# Reading a nanobody interface on an anti-sigma factor antagonist

Our target is an anti-sigma factor antagonist from the Selenomonadaceae. The site we are looking at is mostly helical, with greasy side chains lying among charged ones, and our binder is a nanobody.

Here is the target, possibly one domain of the full protein: MEKLQISTNEMNGWHILSLSGSLDRMTSEETGKRGEELQQDIEKIAMDLSGLEYISSAGIRVLLKLAKKAKADGKKYAICGATGFVKEVLEDANMDVLVDMFDSTDQLS

And here is the starting nanobody: QLQLVESGGGLVQAGGSMRLSCAASRNVITFVMGWHRQAPGKQRELVAKIFDDITRYADSVKGRFTISRDNTKNTVYLQMNSLKVEDTAVYYCAAWDPDIGYSYWGQGTQVTVSS

The predicted pose of the binder on its target:
Amino acid sequence: MEKLQISTNEMNGWHILSLSGSLDRMTSEETGKRGEELQQDIEKIAMDLSGLEYISSAGIRVLLKLAKKAKADGKKYAICGATGFVKEVLEDANMDVLVDMFDSTDQLS
Amino acid sequence: QLQLVESGGGLVQAGGSMRLSCAASRNVITFVMGWHRQAPGKQRELVAKIFDDITRYADSVKGRFTISRDNTKNTVYLQMNSLKVEDTAVYYCAAWDPDIGYSYWGQGTQVTVSS
Repeated sequence: MEKLQISTNEMNGWHILSLSGSLDRMTSEETGKRGEELQQDIEKIAMDLSGLEYISSAGIRVLLKLAKKAKADGKKYAICGATGFVKEVLEDANMDVLVDMFDSTDQLS
Repeated sequence: QLQLVESGGGLVQAGGSMRLSCAASRNVITFVMGWHRQAPGKQRELVAKIFDDITRYADSVKGRFTISRDNTKNTVYLQMNSLKVEDTAVYYCAAWDPDIGYSYWGQGTQVTVSS
């Protein structure tokens, strides 16, 4: 069973939640709670998926839920660093038109 | 439920233009709207999609096709220019609901490009 590692940092006014491992049914609830907690009293939030090897439909829903919360609160939200299978799954789920997506956190402004 | 009805297909010469329309039975502002196509013997493929002001296109149609929407009419359009024989297909309108991850599909409209 693959674990999910979650860490946070800050860059250029963005607060970044970095995910490594698998975002699936077993790990999505905690990821959602950490994301919601990070969004409090901040204006710019990014999910760094560069370490993510797998994502399920539950994981996609968490990313979308966080995006909708940020938009409702007038905050900026981005997804960064998705590659390979994860990027293909996100594009098949239309994340590329629903959420700002960047190739890396270096593109956050 | 959501119903989608395509119109505007038909026969056109290569190099010509055609505009497809997709009328939705309900407001679709929260959906990812798209056009897909299926040529004889091939799998259905994405042609273009739109959400809000963001559009994406298949590489094979970039620069030739334009997706647009009129939310006041619950209608999505596909303007197809510089048509090629390989664009011949049944074109389907799709509405993808991000809340449940489900797609609604129209019945399709035939586009035939003759040389």

Every structure and every change in binding I describe is a computational prediction, not an observation. Numbering runs sequentially along each chain, without an antibody scheme.

At the start, the nanobody's CDR1 and CDR2 loops gather around target N94, D96, V97 and L98, while CDR3 reaches target A93, N94 and K68. Each mutant is built on the best design so far, the incumbent, and compared with it. Try calling each result as we go.

## CDR2 and the surface around target D96

We begin with K to V at position 49 and R to H at position 56. Binder K49 hydrogen-bonds to target N94 and the backbone of E91, and binder R56 to the backbone of target D96. Both form salt bridges with D96 and lean on target V97.

This mutant scores below the incumbent, and the model cannot place it reliably. Valine has no charge and histidine is mostly neutral, so the target's aspartate probably loses both partners.

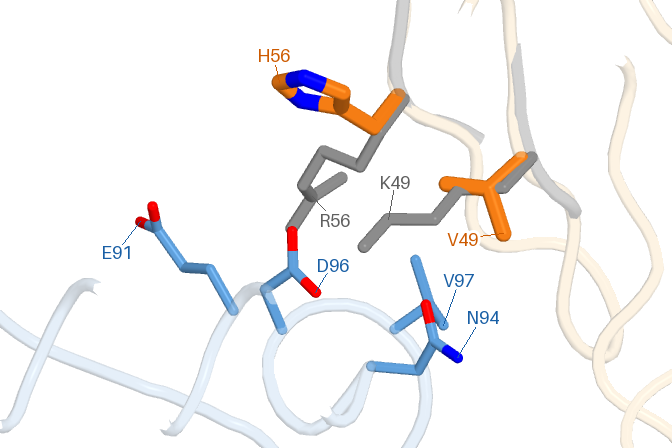
K to V at position 49 and R to H at position 56 are overlaid on the earlier pose, with old side chains gray, new ones orange, and target E91, N94, D96 and V97 blue. The close-ups each come from a single predicted structure, whose polar contacts are dashed; the discussion ignores those that don't recur across predictions.

Take those same partners of target D96 and make K to N at position 49 and R to N at position 56. The result scores far below the incumbent, with no dependable pose. Asparagine can hydrogen-bond, but it presumably lacks the reach and charge these positions use.

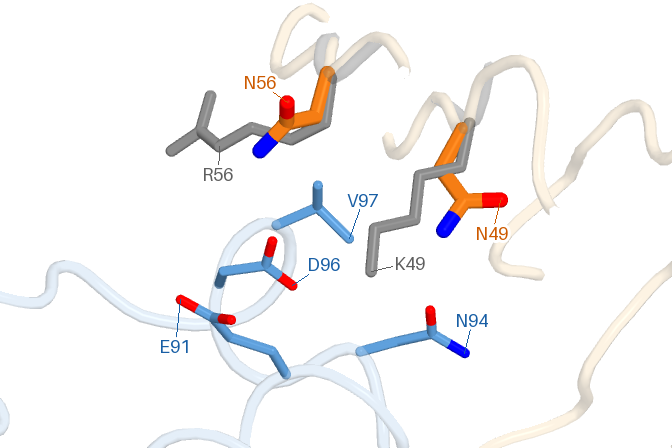
K to N at position 49 and R to N at position 56 are overlaid near target E91, N94, D96 and V97.

Now consider V to D at position 32, with R to K at position 56, beside target D96. Binder V32, in CDR1, rests against target N94, V97 and L98. In silico, this mutant underperforms badly, and its placement is uncertain. Lysine keeps the positive charge, so I suspect the aspartate, which would be costly to bury against valine and leucine.

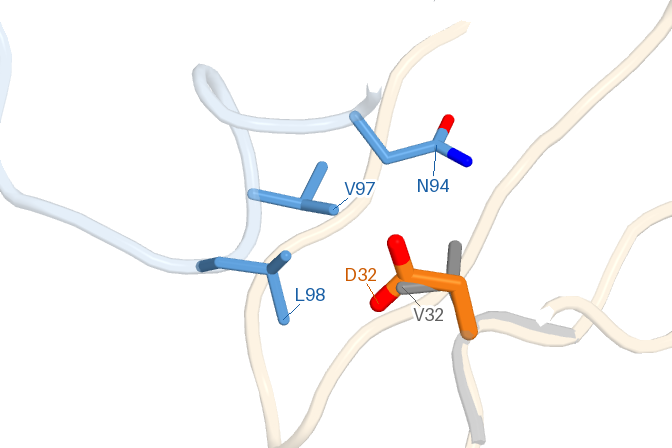
V to D at position 32 is overlaid beside target N94, V97 and L98.

Next come I to L at position 54 and R to L at position 56. Both original residues touch target V97, and the arginine also holds D96. The mutant underperforms in silico, leaving no trustworthy contacts to read. Leucine's side chain cannot supply arginine's polar bonds, which may matter more than the reshaping at 54.

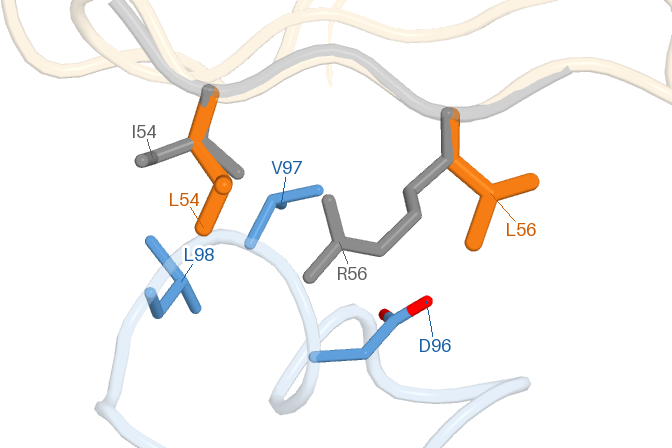
I to L at position 54 and R to L at position 56 are overlaid near target D96, V97 and L98.

## CDR3 and its neighbours at target A93 and N94

Here we have D to T at position 53 and W to F at position 96. Binder D53, in CDR2, has no lasting target contact, while binder W96, in CDR3, lies against target A93 and N94.

This mutant outperforms the incumbent in silico, and we carry both mutations forward. Binder F96 keeps the tryptophan's partners, T53 still makes no steady contact, and binder P98 now settles against target L98. Perhaps the smaller ring lets CDR3 sit more snugly, although an indirect effect of T53 is also possible.

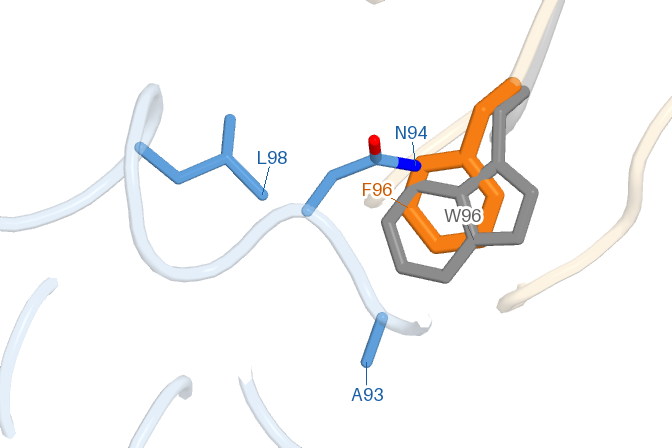
W to F at position 96 appears with target A93, N94 and L98.

On that background we make V to T at position 32 and D to Q at position 99. The valine touches target N94, V97 and L98, and binder D99, in CDR3, forms a salt bridge with target K68. The mutant scores far below the incumbent and cannot be docked with confidence. Threonine is nearly valine's shape, so the likely costs are a hydroxyl in a greasy spot, the missing charge at 99, or both.

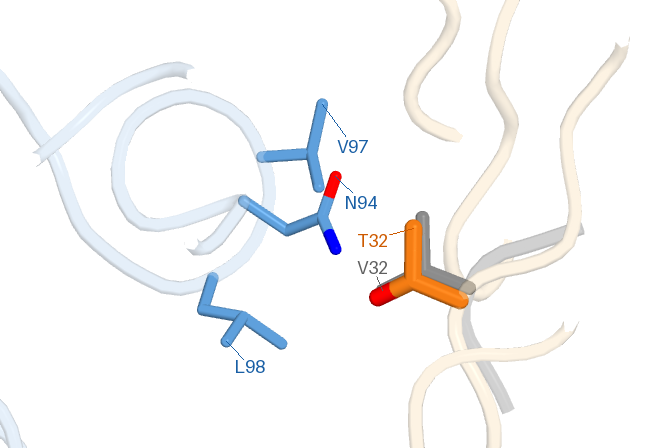
V to T at position 32 is shown against target N94, V97 and L98.

What about R to Y at position 56, with F to W at position 96? In this incumbent, binder R56 bonds to the backbone of target D96 and touches V97, while binder F96 covers target A93 and N94. The pair underperforms heavily in silico, without a credible pose. Tryptophan was compatible with the starting pose, so I lean toward blaming the tyrosine, though the reversal may contribute.

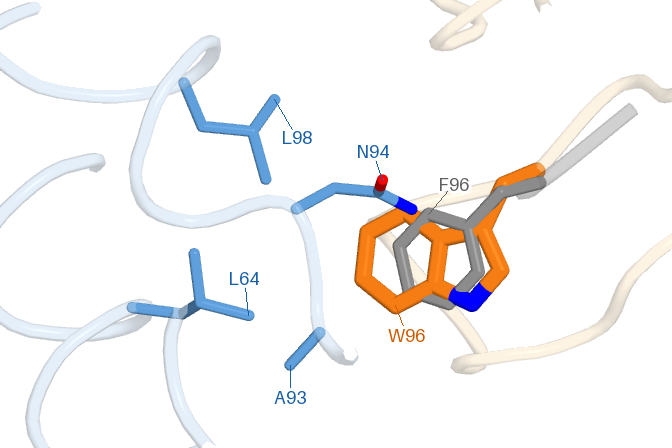
F to W at position 96 is drawn with target L64, A93, N94 and L98.

Now we introduce histidines: K to H at position 49 and F to H at position 96. The lysine ties together target E91, N94 and D96, and the phenylalanine lies on A93 and N94. This scores far below the incumbent, and the pose is unresolved. Histidine is probably too short and weakly charged for the first job, and may be too polar for the second.

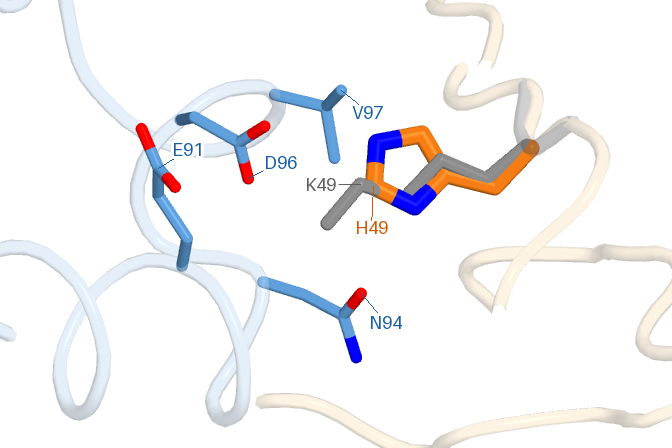
K to H at position 49 is overlaid among target E91, N94, D96 and V97.

## Target V97, L98 and K68

Our next mutant has F to V at position 51 and D to V at position 99. Binder F51, in CDR2, spans target V97 and L98, and binder D99 pairs with target K68.

It scores below the incumbent. Binder V51 still reaches target V97 but loses L98, and binder V99 only grazes target K68. Less hydrophobic coverage and a lost salt bridge are both plausible costs, and we cannot separate them.

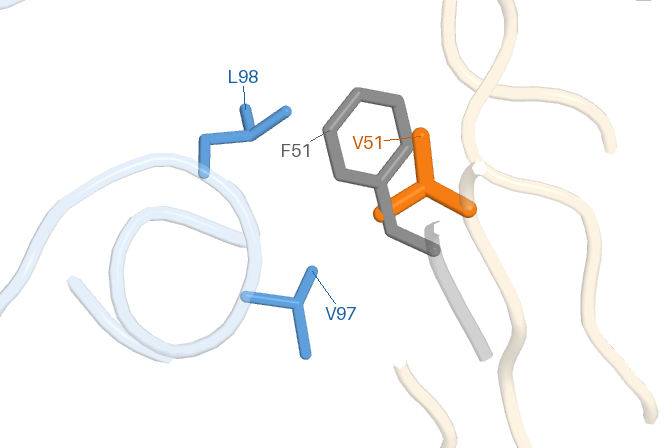
F to V at position 51 appears beside target V97 and L98.

Try V to N at position 32 with K to H at position 49. The valine sits on target N94, V97 and L98, and the lysine bonds to E91, N94 and D96. In silico the mutant underperforms by a wide margin, and no reliable arrangement emerges. It probably disturbs the nonpolar packing and the polar network at once.

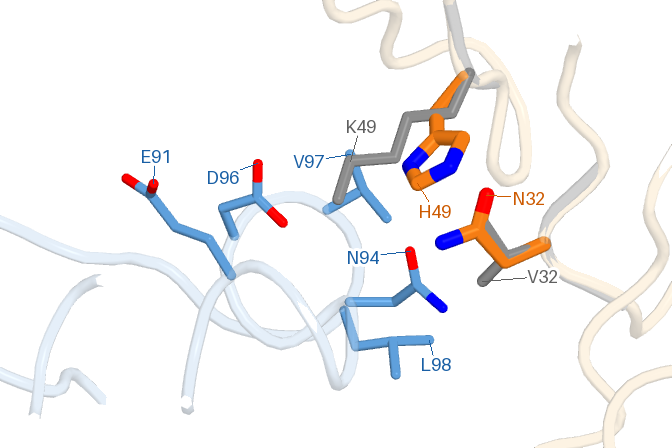
V to N at position 32 and K to H at position 49 are overlaid near target E91, N94, D96, V97 and L98.

Then we have R to F at position 56 and D to Y at position 99, replacing the partners of target D96 and K68, respectively. This one lands far below the incumbent in score, with its position in doubt. Rings offer plenty of surface, but that seems a poor substitute for complementary charge here.

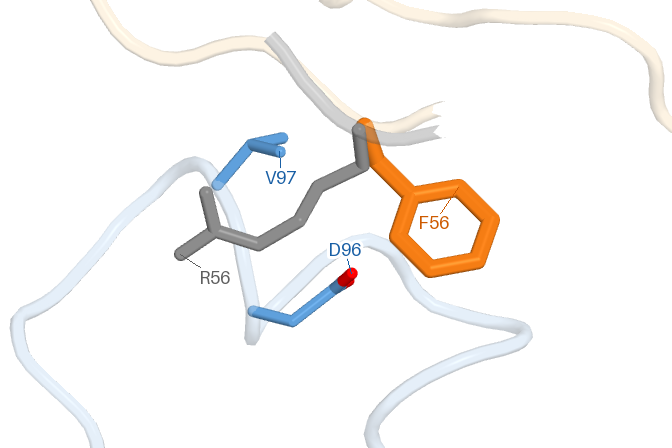
R to F at position 56 is shown with target D96 and V97.

Now take F to M at position 51 and P to F at position 98, in CDR3. Both old residues touch target L98, and binder F51 also touches target V97.

The mutant underperforms in silico. Yet binder M51 keeps both partners, and binder F98 reaches target L64 and K68 as well as L98. The contacts do not explain this result. Losing the rigidity of proline or the flat ring at 51 might matter, but that is conjecture.

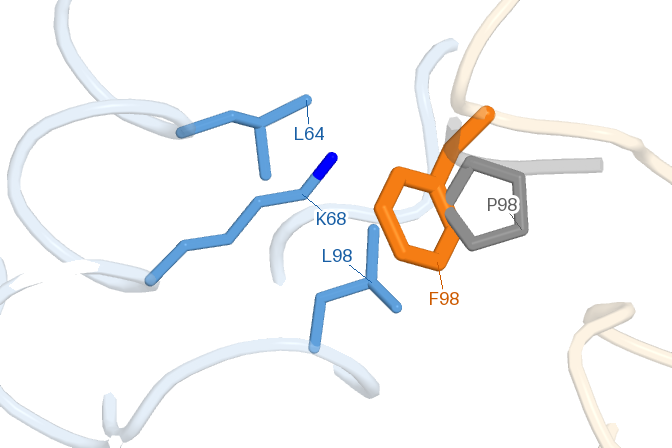
P to F at position 98 is drawn among target L64, K68 and L98.

Suppose we make F to D at position 51, over target V97 and L98, and D to L at position 99, opposite target K68. That scores far below the incumbent, and the model settles on no clear pose. Both changes look mismatched: a charge would face a greasy patch, and a greasy side chain would face a charge.

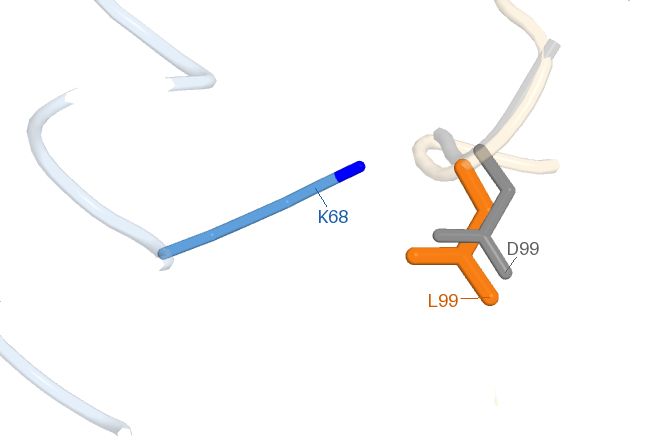
D to L at position 99 is overlaid next to target K68.

Next are V to Y at position 32, against target N94, V97 and L98, and D to Y at position 99, the partner of target K68. The mutant greatly underperforms in silico and has no convincing placement. Tyrosine may simply be too large for the valine's space, and at 99 it cannot keep the salt bridge.

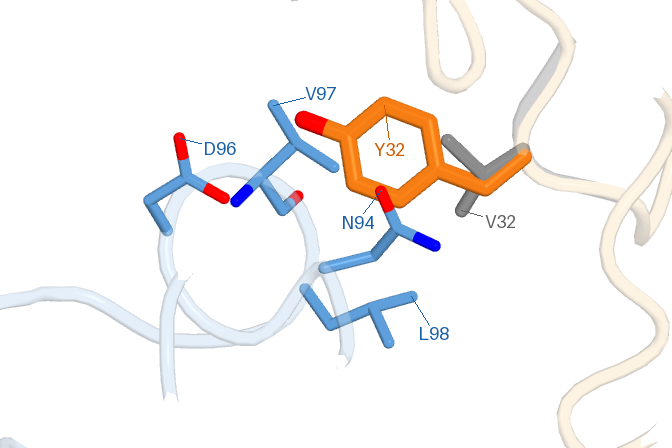
V to Y at position 32 is overlaid beside target N94, D96, V97 and L98.

We follow with V to N at position 32 and P to M at position 98. Both old side chains meet target L98, and the valine also meets N94 and V97.

This mutant scores far below the incumbent. It adopts a different pose, in which binder N32 hydrogen-bonds to the backbone of target D92 and binder M98 lies against target I60 and A93. Those new contacts apparently do not make up for leaving the original arrangement.

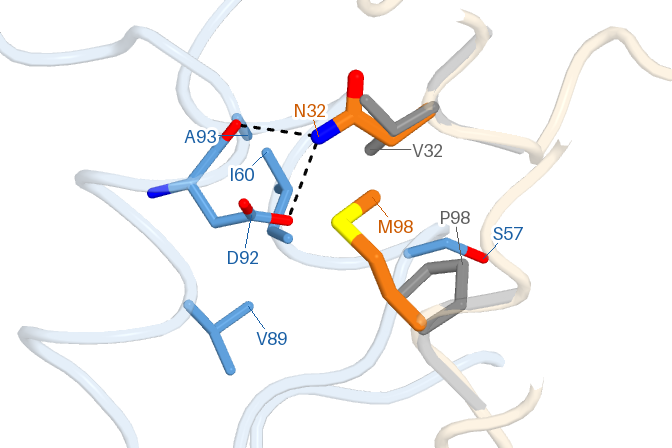
V to N at position 32 and P to M at position 98 appear with target S57, I60, V89, D92 and A93, the old binder laid onto the new pose.

## Further along CDR3, and across to CDR1 and CDR2

Moving along CDR3, we make G to L at position 101 and Y to H at position 102. Neither old residue has a consistent contact with the target.

The mutant scores above the incumbent and replaces it, bringing both mutations along. Binder L101 now nestles against target S57, I60 and R61 on a helix, while binder H102 gains no steady partner. Leucine plausibly enlarges the interface by covering the isoleucine and the nonpolar stem of the arginine. The contacts point to position 101, but no mutant isolates it.

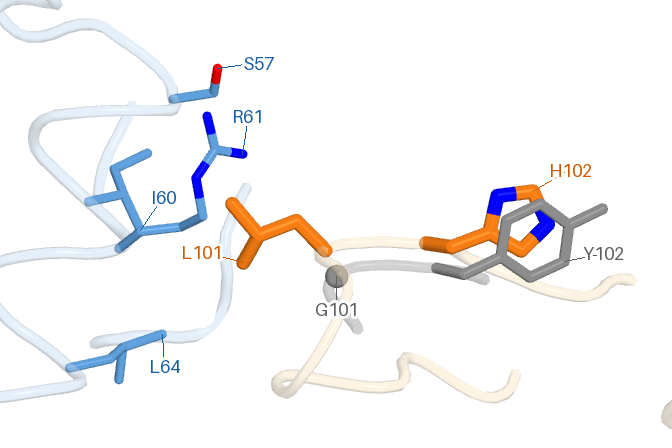
G to L at position 101 and Y to H at position 102 are shown with target S57, I60, R61 and L64.

From there we try V to Y at position 32 and L to Q at position 101. The valine contacts target N94, V97 and L98, and the leucine S57, I60 and R61. In silico this underperforms severely, with no pose we can trust. Crowding at 32 would fit the earlier tyrosine mutant, so we learn little about glutamine alone.

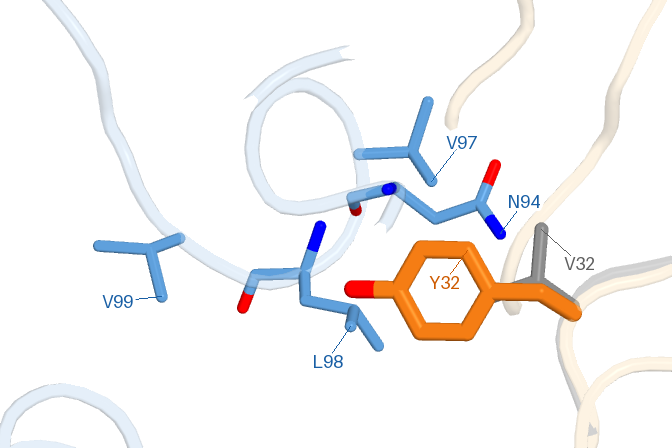
V to Y at position 32 is overlaid near target N94, V97, L98 and V99.

Consider V to L at position 32 and F to L at position 51, where both residues press on target V97 and L98. The mutant scores far below the incumbent, and its docking is unreliable. Everything here stays hydrophobic, so I infer that size and shape matter too, in at least one of these positions.

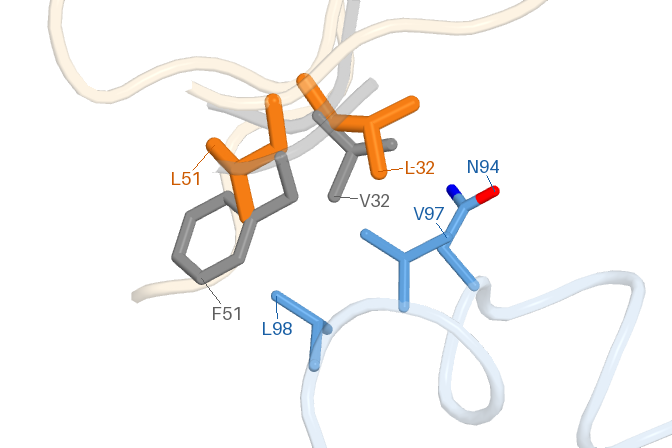
V to L at position 32 and F to L at position 51 appear against target N94, V97 and L98.

Now we make F to I at position 31 and I to V at position 54. Binder F31, in CDR1, has no persistent contact, and binder I54 touches target V97.

This mutant scores about level with the incumbent, which stays. Binder I31 remains uninvolved and V54 still touches target V97, although binder R56 loses its hydrogen bond to the backbone of target D96. These positions seem to tolerate smaller hydrophobic side chains.

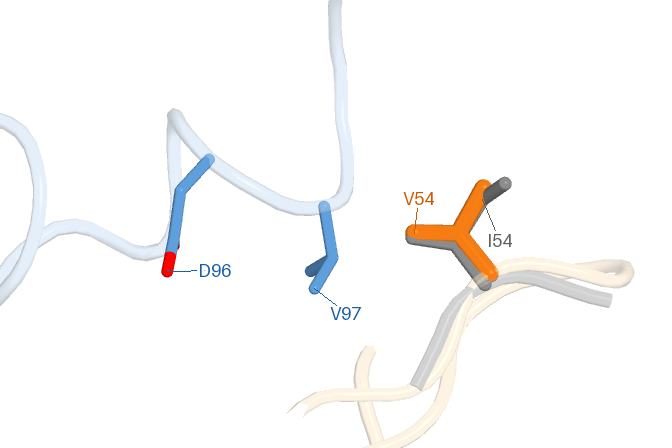
I to V at position 54 is drawn beside target D96 and V97.

## The whole interface

The best design overall carries D to T at position 53, W to F at position 96, G to L at position 101 and Y to H at position 102. It scores far above the start, and its interface is predicted with moderate confidence.

Here is its sequence: QLQLVESGGGLVQAGGSMRLSCAASRNVITFVMGWHRQAPGKQRELVAKIFDTITRYADSVKGRFTISRDNTKNTVYLQMNSLKVEDTAVYYCAAFDPDILHSYWGQGTQVTVSS

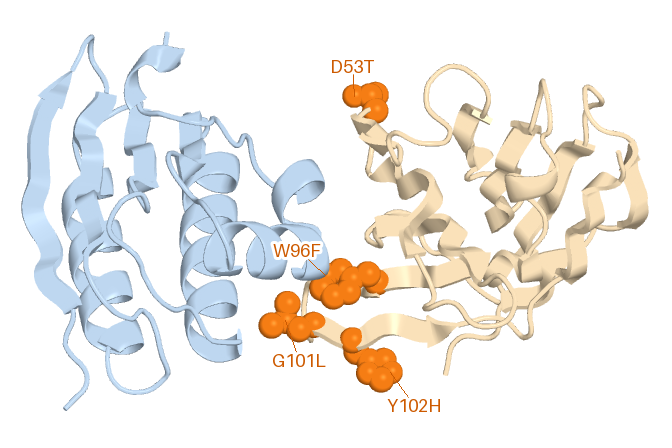
The whole final complex shows the target in pale blue and the binder in pale orange, with side chains that differ from the start as orange spheres.

So what does this target want? Our mutations all come in pairs, so the preference at any one position is an inference.

Over target V97 and L98, the predictions favor closely fitted hydrophobic side chains: a small valine at binder position 32, phenylalanine at 51, proline at 98, and isoleucine or valine at 54. Around that patch they favor complementary charges, with the long, positive binder K49 and R56 facing target D96, and binder D99 facing target K68. In CDR3, they favor designs with phenylalanine at 96 over target A93 and N94, and leucine at 101 reaching target S57, I60 and R61.

They disfavor stripping those charges, putting polar or bulkier residues at binder position 32, and giving up the ring at 51. And they offer no automatic reward for extra contacts: the designs they favor add packing while keeping the central patch and its charged partners in place.